# Fitting a helical minibinder to a DUF488 protein

The surface that the binder covers is a patch of loops and neighboring helical segments on a DUF488 domain-containing protein from Paraburkholderia. It presents charged, polar and hydrophobic side chains to an 84-residue minibinder with two main helices. Every structure and outcome here comes from calculation, with no affinity measured.

Target sequence: MTKPAIDIQRVYEPLPENGHHCYLVDRLWPRGLSKEKLANVEWLKEVAPSTELRQWFHKDPEQWTEFRKRYLAELNANPDAWRPLAEAAGNGHITLLYSSHDTERNHAIVLRDYLAKHVKHN

Starting binder sequence: GPGSPAGRLKALRKYKADVEIDYDLRMEKLQDGHAARMAALSARRKRRQLDRDFQRKRRRMIRDIDRFERRVDRERRRLERLLQ

Here is the predicted structure of the unmutated complex.
């Protein structure tokens, strides 16, 4: 029995399973995508980095290590925001969707790694 | 120097970031306010009208920020050529 995987991808790429088991983890709805396009996607904006942290990082994206540290602290402080994702990942494969153009330094990477530590399997 | 291509590039990056942060905050307020108004109304006709008005404003904001970003990209490329 293989362990469930948590994948991440940009919301603008073709969605697996027409968006089923996909979770949009951005605070803002993606530019240029209709609700119909993401009809099967669940929008969990409360798990996204706070407005303050998002704006701070946007101002200076080279501060990735500090962003990661602060976002982890936000996740630790608000388990109600991410616990449904951890439960979903324990029950099967899920995909986290994000809008950022930076595929190597974005909050979805931090969230995936965080959730992997909190997933329980039978 | 501040008037050099390198100095102007640095200023352009800061200006771009400031405008995008302001856009982000204003769009977040627009989205949250719309969600609150939609939750407060039960009449289907009024909700459809509010949703159309919201989408019109959202599309305008997106067009404005997209146009801004294209202008910034052109100026960035021009300045980068001067640094070659």
């Amino acid at each position: 029995m293989t362990k469930p995987a948590i994948d991440i991808q940009r919301v603008y790429e073709p969605l697996p399973e027409n968006g089923h088991h996909c979770y949009l983890v951005d605070r803002l709805w993606p530019r240029g995508l209709s609700k119909e396009k993401l009809a099967n996607v669940e929008w969990l904006k409360e798990v996204a980095p706070s407005t303050e942290l998002r704006q701070w990082f946007h101002k200076d994206p080279e501060q990735w290590t500090e962003f990661r540290k602060r976002y982890l602290a936000e996740l630790n402080a608000n388990p109600d925001a991410w616990r449904p994702l951890a439960e979903a990942a324990g029950n099967g494969h899920i995909t986290l969707l994000y809008s950022s153009h930076d595929t190597e330094r974005n909050h979805a990477i931090v969230l995936r790694d965080y959730l992997a530590k909190h997933v329980k399997h039978n | 120097g501040p008037g050099s291509p390198a100095g102007r590039l640095k200023a352009l990056r800061k200006y771009k970031a400031d405008v995008e942060i302001d856009y982000d905050l204003r769009m977040e307020k627009l989205q949250d306010g719309h969600a609150a108004r939609m939750a407060a109304l039960s009449a289907r006709r009024k909700r459809r009208q509010l949703d159309r008005d919201f989408q019109r404003k959202r599309r305008r904001m997106i067009r404005d920020i997209d146009r801004f970003e294209r202008r910034v990209d052109r100026e960035r490329r021009r300045l980068e050529r001067l640094l070659q």

Each trial mutates the working design, meaning the best binder so far. Mutations always refer to binder residues. The starting binder cannot be placed reliably on the target, so its contacts are unknown.

## The middle of the first helix

What does I21H do, replacing a first-helix isoleucine whose partners are unknown? Predicted binding stays about the same, and the mutation is not kept. His21 does get a defined position against the target's Gln55 and His58, but that contact brings no clear advantage.

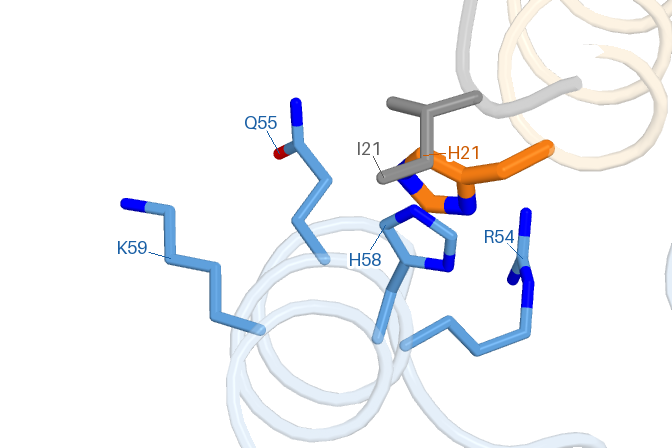
I21H, with the old side chain in gray, the new one in orange, and target Arg54, Gln55, His58 and Lys59 in blue. Here and below, any dashes link polar atoms that lie close in one sampled model; a bond that most other predictions lack is treated as absent in the text.

What if E20Q and E28Y exchange two first-helix glutamates, neither with known contacts, for an amide and an aromatic ring? The modelled interaction gets weaker, and the binder's placement is uncertain. Losing negative charge may hurt, though the two mutations cannot be judged separately.

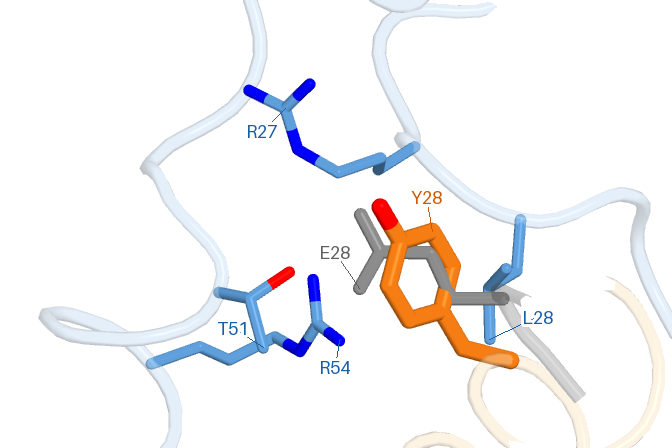
E28Y beside target Arg27, Leu28, Thr51 and Arg54.

## Both helices and the connecting loop

How does E69D fare, shortening a second-helix glutamate that has no established partner? The calculation disfavors it. The charge is unchanged, so reach or aspartate's lower helix propensity may matter, but there is no reliable complex to check.

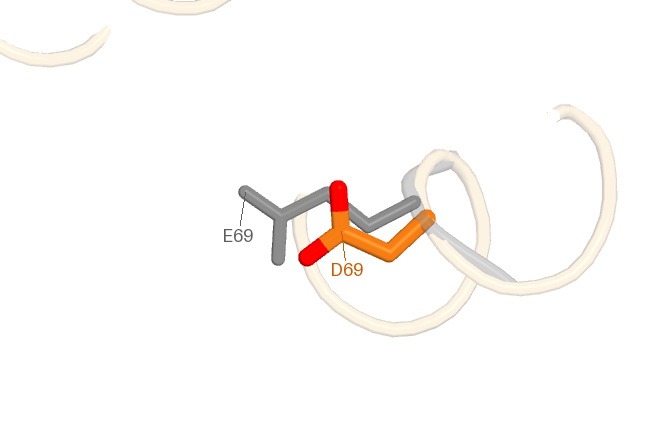
E69D, with the old binder laid onto the new pose and no target residue near enough to draw.

What follows from E28S and Q31M, at first-helix positions whose contacts are still undefined? Together they are predicted to weaken binding. An acid and an amide are lost, but with the variant's placement unresolved, contacts cannot explain the result.

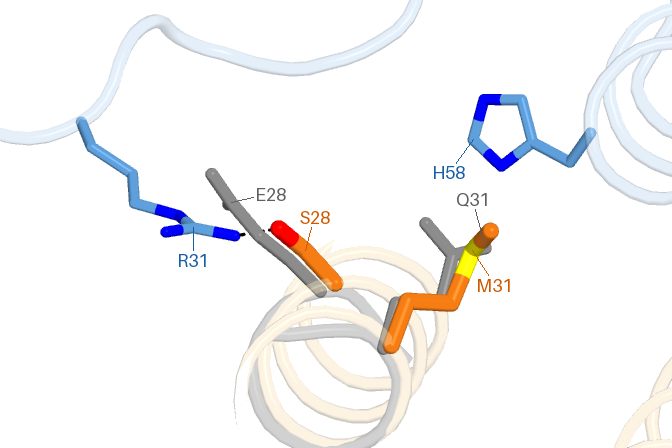
E28S and Q31M near target Arg31 and His58, with the old binder laid onto the new pose.

Suppose D24E lengthens a first-helix acid while I65E puts a charge on the second helix, neither site having known partners: how does the calculation respond? It disfavors the pair and finds no dependable arrangement. Extra negative charge alone seems insufficient, and the starting sequence remains the working design.

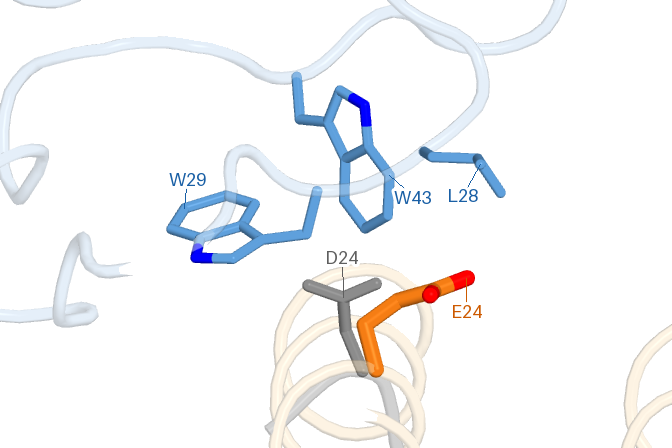
D24E near target Leu28, Trp29 and Trp43, with the old binder overlaid on the new pose.

What happens when R44G removes a loop arginine and D64N neutralizes a second-helix aspartate, both without known contacts? The modelled interaction gets stronger, and this becomes the working design. The binder now has a defined position, yet neither Gly44 nor Asn64 touches the target consistently. The effect may be indirect, through loop flexibility or charge distribution, and belongs to the pair.

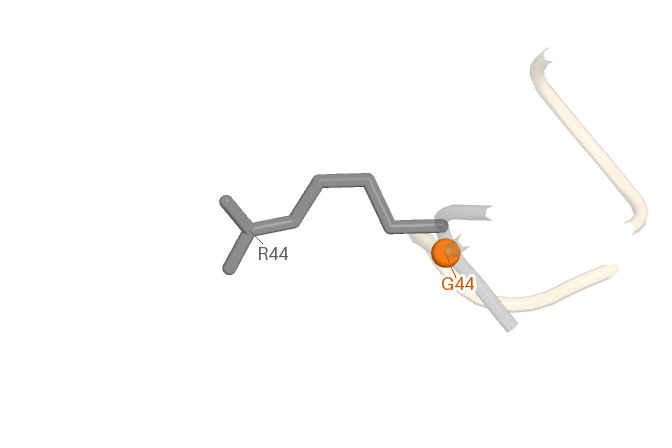
R44G, with no target residue close enough to be shown.

## Around the target's Arg31, Arg54 and Gln55

On the first helix, Tyr23 grazes target Arg31 and Arg26 has no lasting target contact, so what do Y23A and R26D do? They are predicted to weaken binding, and the placement becomes uncertain again. Such sparse contacts explain little, although either original residue might support the binder's own fold.

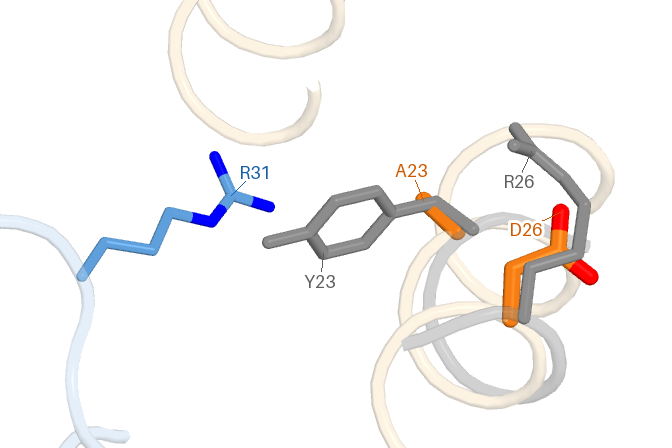
Y23A and R26D with target Arg31, the variant laid onto the earlier design's pose.

What does I65E do alone, now that the second helix's Ile65 rests against target Arg31? Predicted binding is far weaker, with no settled complex. An acid near an arginine might look attractive, but this one also sits near the binder's Asp66 and Glu69. It may crowd like charges or disturb local hydrophobic packing.

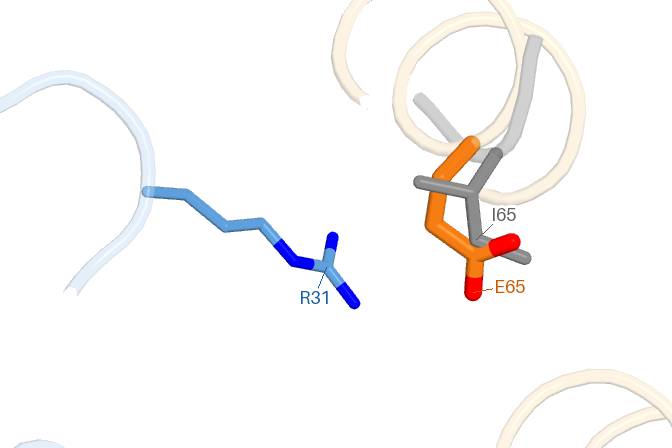
I65E beside target Arg31, the variant overlaid on the earlier design's pose.

How do Y23E and D24V fare, given that Tyr23 brushes target Arg31 while Asp24 lies against target Leu28 and forms a salt bridge with Arg54? The pair is disfavored by the calculation, and no reliable placement emerges. Valine cannot keep that salt bridge, a plausible cost, though the tyrosine replacement may contribute too.

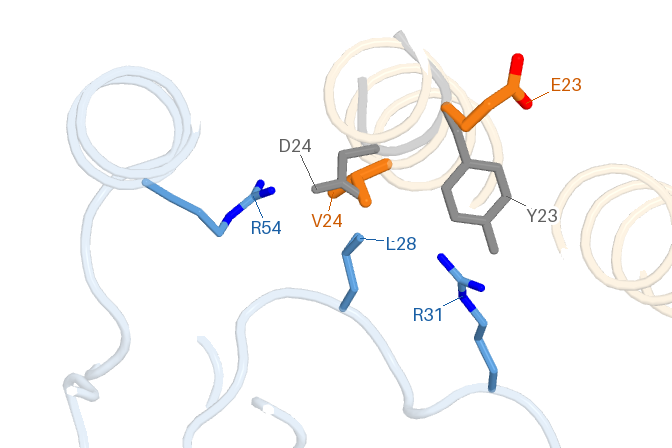
D24V and Y23E with target Leu28, Arg31 and Arg54, the variant laid onto the earlier pose.

What comes of L25D and Q49R, where first-helix Leu25 leans on target Gln55 and second-helix Gln49 has no consistent target partner? The modelled interaction gets much stronger, and both mutations enter the working design. Asp25 only skims Gln55, and Arg49 makes no persistent contact, so direct contacts do not explain the gain. Longer-range attraction between the new acid and this basic surface is possible, but neither mutation is tested alone.

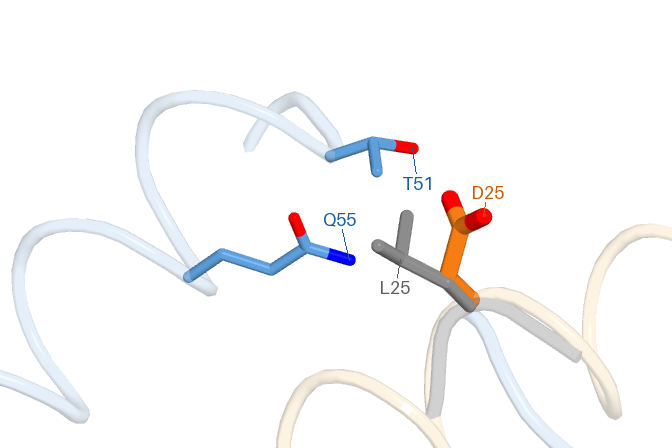
L25D beside target Thr51 and Gln55.

## The target loop from Arg27 to Arg31

The binder's Glu28 nestles against target Arg27, Leu28 and Thr51, forming salt bridges with Arg27 and Arg54 and a hydrogen bond with Thr51. On the second helix, Arg58 hydrogen-bonds to the backbone of target Trp29 and Pro30. What do E28H and R58D do? They are predicted to weaken binding greatly, leaving the binder without a clear position. Histidine lacks the negative charge and aspartate cannot donate those hydrogen bonds, so either loss could be responsible.

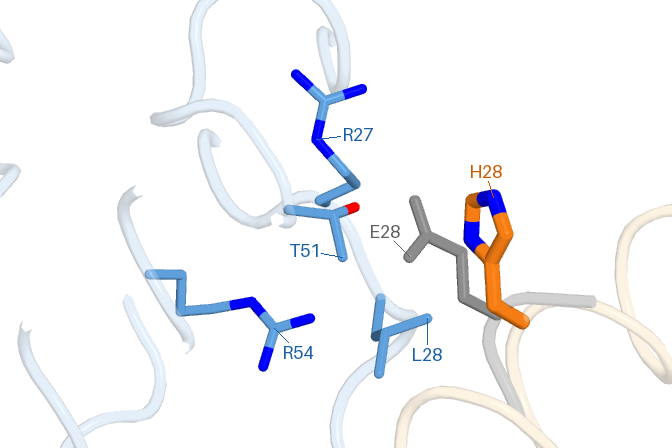
E28H among target Arg27, Leu28, Thr51 and Arg54.

How do E28S and Q31M fare in this newer background, where Glu28 has those same partners and Gln31 touches target Leu28 and hydrogen-bonds to the Trp29 backbone? The calculation strongly disfavors them and cannot place the variant reliably. Serine is short and neutral, and methionine lacks glutamine's amide, so the pair probably dismantles a polar network along the loop.

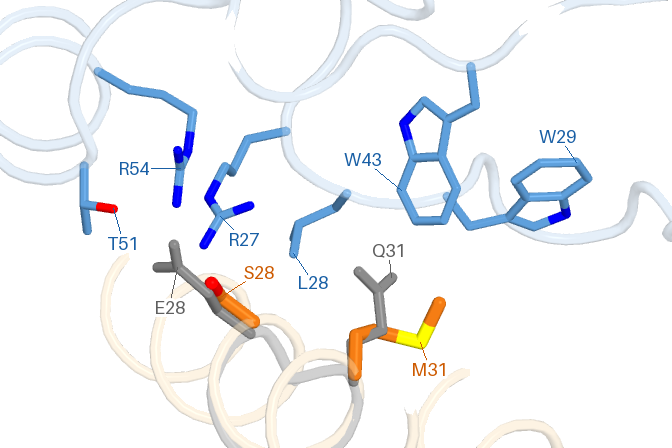
E28S and Q31M with target Arg27, Leu28, Trp29, Trp43, Thr51 and Arg54, the variant laid onto the earlier pose.

## The flanks at the target's Lys59 and Arg31

The binder's Asp18 lightly touches target Lys59, while Asp24 contacts target Leu28, pairs with Arg54 and hydrogen-bonds to Gln55. What is the effect of D18P and D24P? The modelled interaction becomes far weaker and loses its defined geometry. Proline has no backbone amide hydrogen, so these mutations likely distort the first helix as well as removing its acids at these sites.

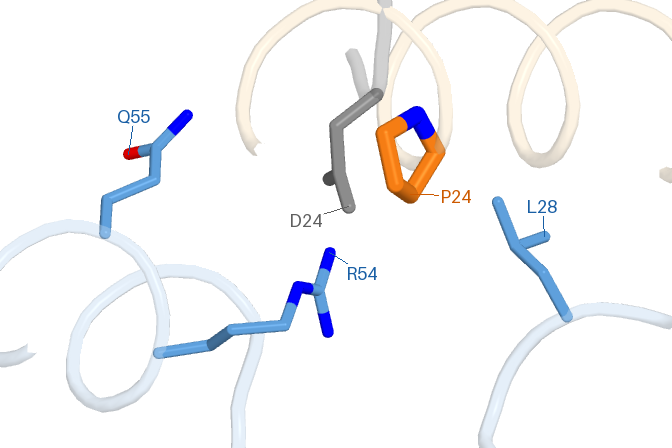
D24P near target Leu28, Arg54 and Gln55.

What if E69W puts tryptophan where the second helix's Glu69 forms a salt bridge with target Arg31? Predicted binding falls sharply, and the placement is unresolved. Tryptophan can stack against arginine, but here it apparently cannot substitute for a flexible acid of glutamate's length.

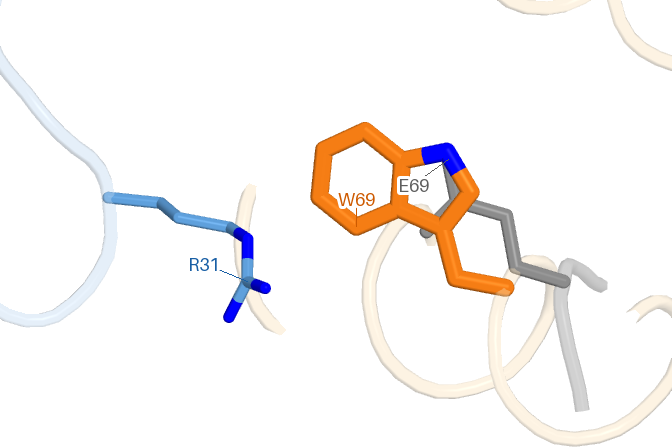
E69W beside target Arg31.

What does I21V do, trimming a first-helix side chain that sits against target Gln55, His58 and Lys59? It is predicted to strengthen binding and joins the working design. Val21 keeps the same neighbors, and the binder's Gln31 gains a hydrogen bond to the backbone of target Arg27. The smaller side chain may let the helix settle more snugly, an advantage the larger histidine did not offer in the starting background.

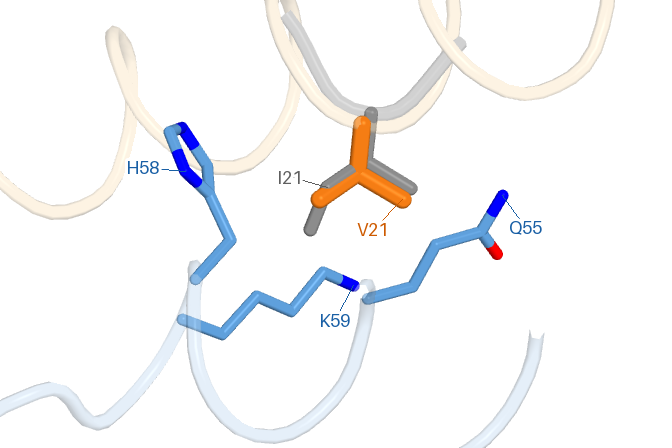
I21V against target Gln55, His58 and Lys59.

How does D66E fare, lengthening a second-helix acid that pairs with target Arg31? The modelled interaction is essentially unchanged, so the working design keeps Asp66. Glu66 preserves the salt bridge, while the binder's Ile65 loses its contact with Arg31. Either acid length seems acceptable here.

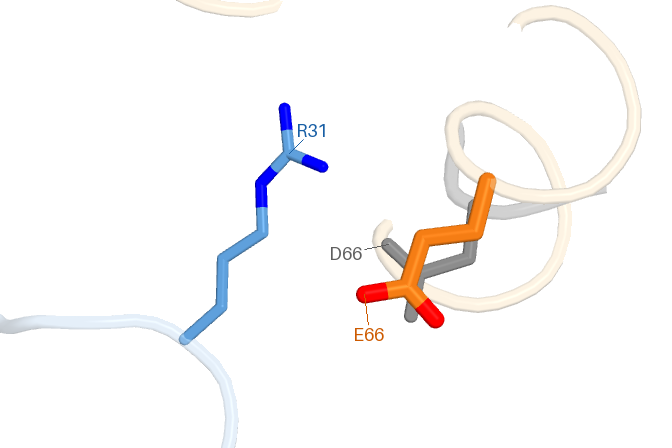
D66E beside target Arg31.

## The target's loop backbone and nearby arginines

What happens with R58I, when the binder's Arg58 lies along target Trp29 and hydrogen-bonds to the backbone of Trp29 and Pro30? It is heavily disfavored by the calculation, with no trustworthy placement. Isoleucine offers hydrophobic surface but lacks arginine's reach and side-chain hydrogen-bond donors, as does the aspartate tried earlier. Those features probably hold the binder against the loop.

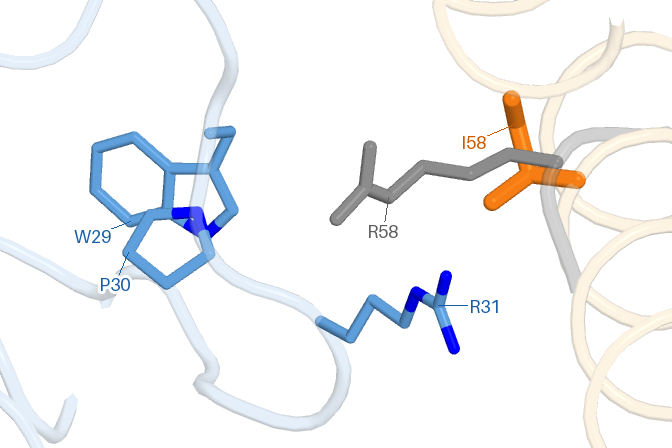
R58I near target Trp29, Pro30 and Arg31.

What does E28D do, shortening the first-helix acid that bridges target Arg27 and Arg54, hydrogen-bonds to Thr51 and touches Leu28? Binding is predicted to be much weaker, and the complex is no longer well defined. Because the charge is retained, the likely requirement is glutamate's reach, although its greater helix propensity may also help.

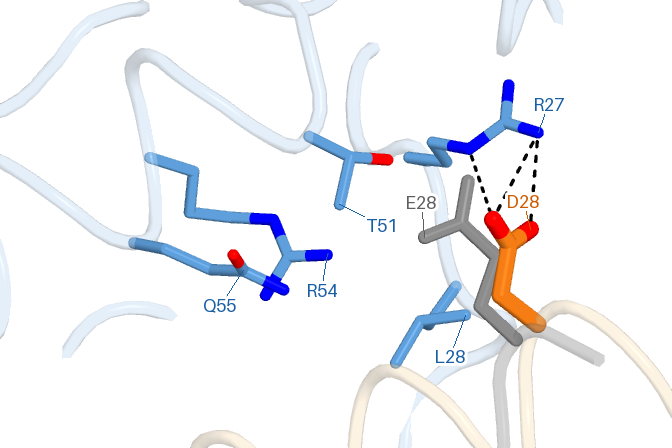
E28D among target Arg27, Leu28, Thr51, Arg54 and Gln55.

The binder's Asp24 pairs with target Arg54 and hydrogen-bonds to Gln55, and its Glu69 pairs with target Arg31. What follows from D24L and E69K? The modelled interaction gets far weaker, with no dependable arrangement. Leucine cannot make the polar contacts and lysine could repel Arg31, but their shares of the loss cannot be separated.

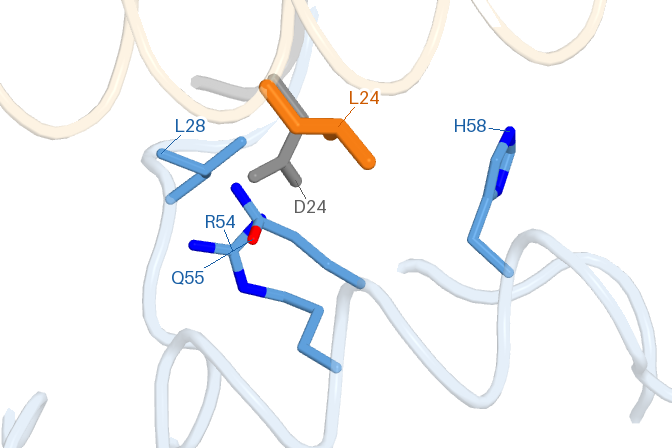
D24L near target Leu28, Arg54, Gln55 and His58.

## The whole interface

The best design overall carries I21V, L25D, R44G, Q49R and D64N. It is predicted to bind far more strongly than the starting binder, and its interface is modelled with confidence.

Final binder sequence: GPGSPAGRLKALRKYKADVEVDYDDRMEKLQDGHAARMAALSAGRKRRRLDRDFQRKRRRMIRNIDRFERRVDRERRRLERLLQ

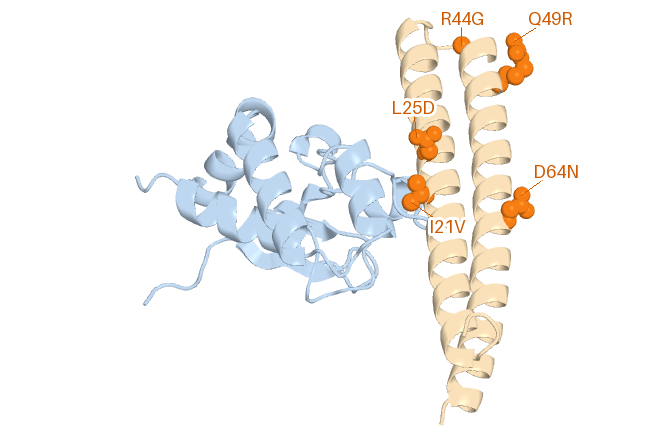
The final complex, with the target in pale blue, the binder in pale orange and the side chains that differ from the start as orange spheres.

The predictions favor a binder that meets this basic surface with precisely placed acids. On the first helix, Glu28 spans target Arg27 and Arg54, and even aspartate is a poor substitute. The binder's Asp24 pairs with target Arg54, its Asp32 with Arg27 and Lys45, and its Asp18 with Lys59, although none of these is tested alone. On the second helix, positions 66 and 69 engage target Arg31. Either acid serves at 66, while glutamate is preferred at 69.

The calculations also favor long hydrogen-bonding side chains, the binder's Gln31 and especially Arg58, against the target's loop backbone. Compact Val21 suits the site at target Gln55, His58 and Lys59, with the binder's Glu20 hydrogen-bonding to His58 alongside. Hydrophobic support comes from the binder's Met27 against target Leu28, and from its Ile62 and Ile65 against target Arg31.

The changes to avoid, according to these predictions, are removing the paired acids, shortening Glu28, replacing Arg58 with a residue that cannot donate its hydrogen bonds, putting an acid at position 65 and, probably, placing prolines in the contact helix. Positions with little or no target contact also deserve attention, since mutations there can accompany large predicted gains.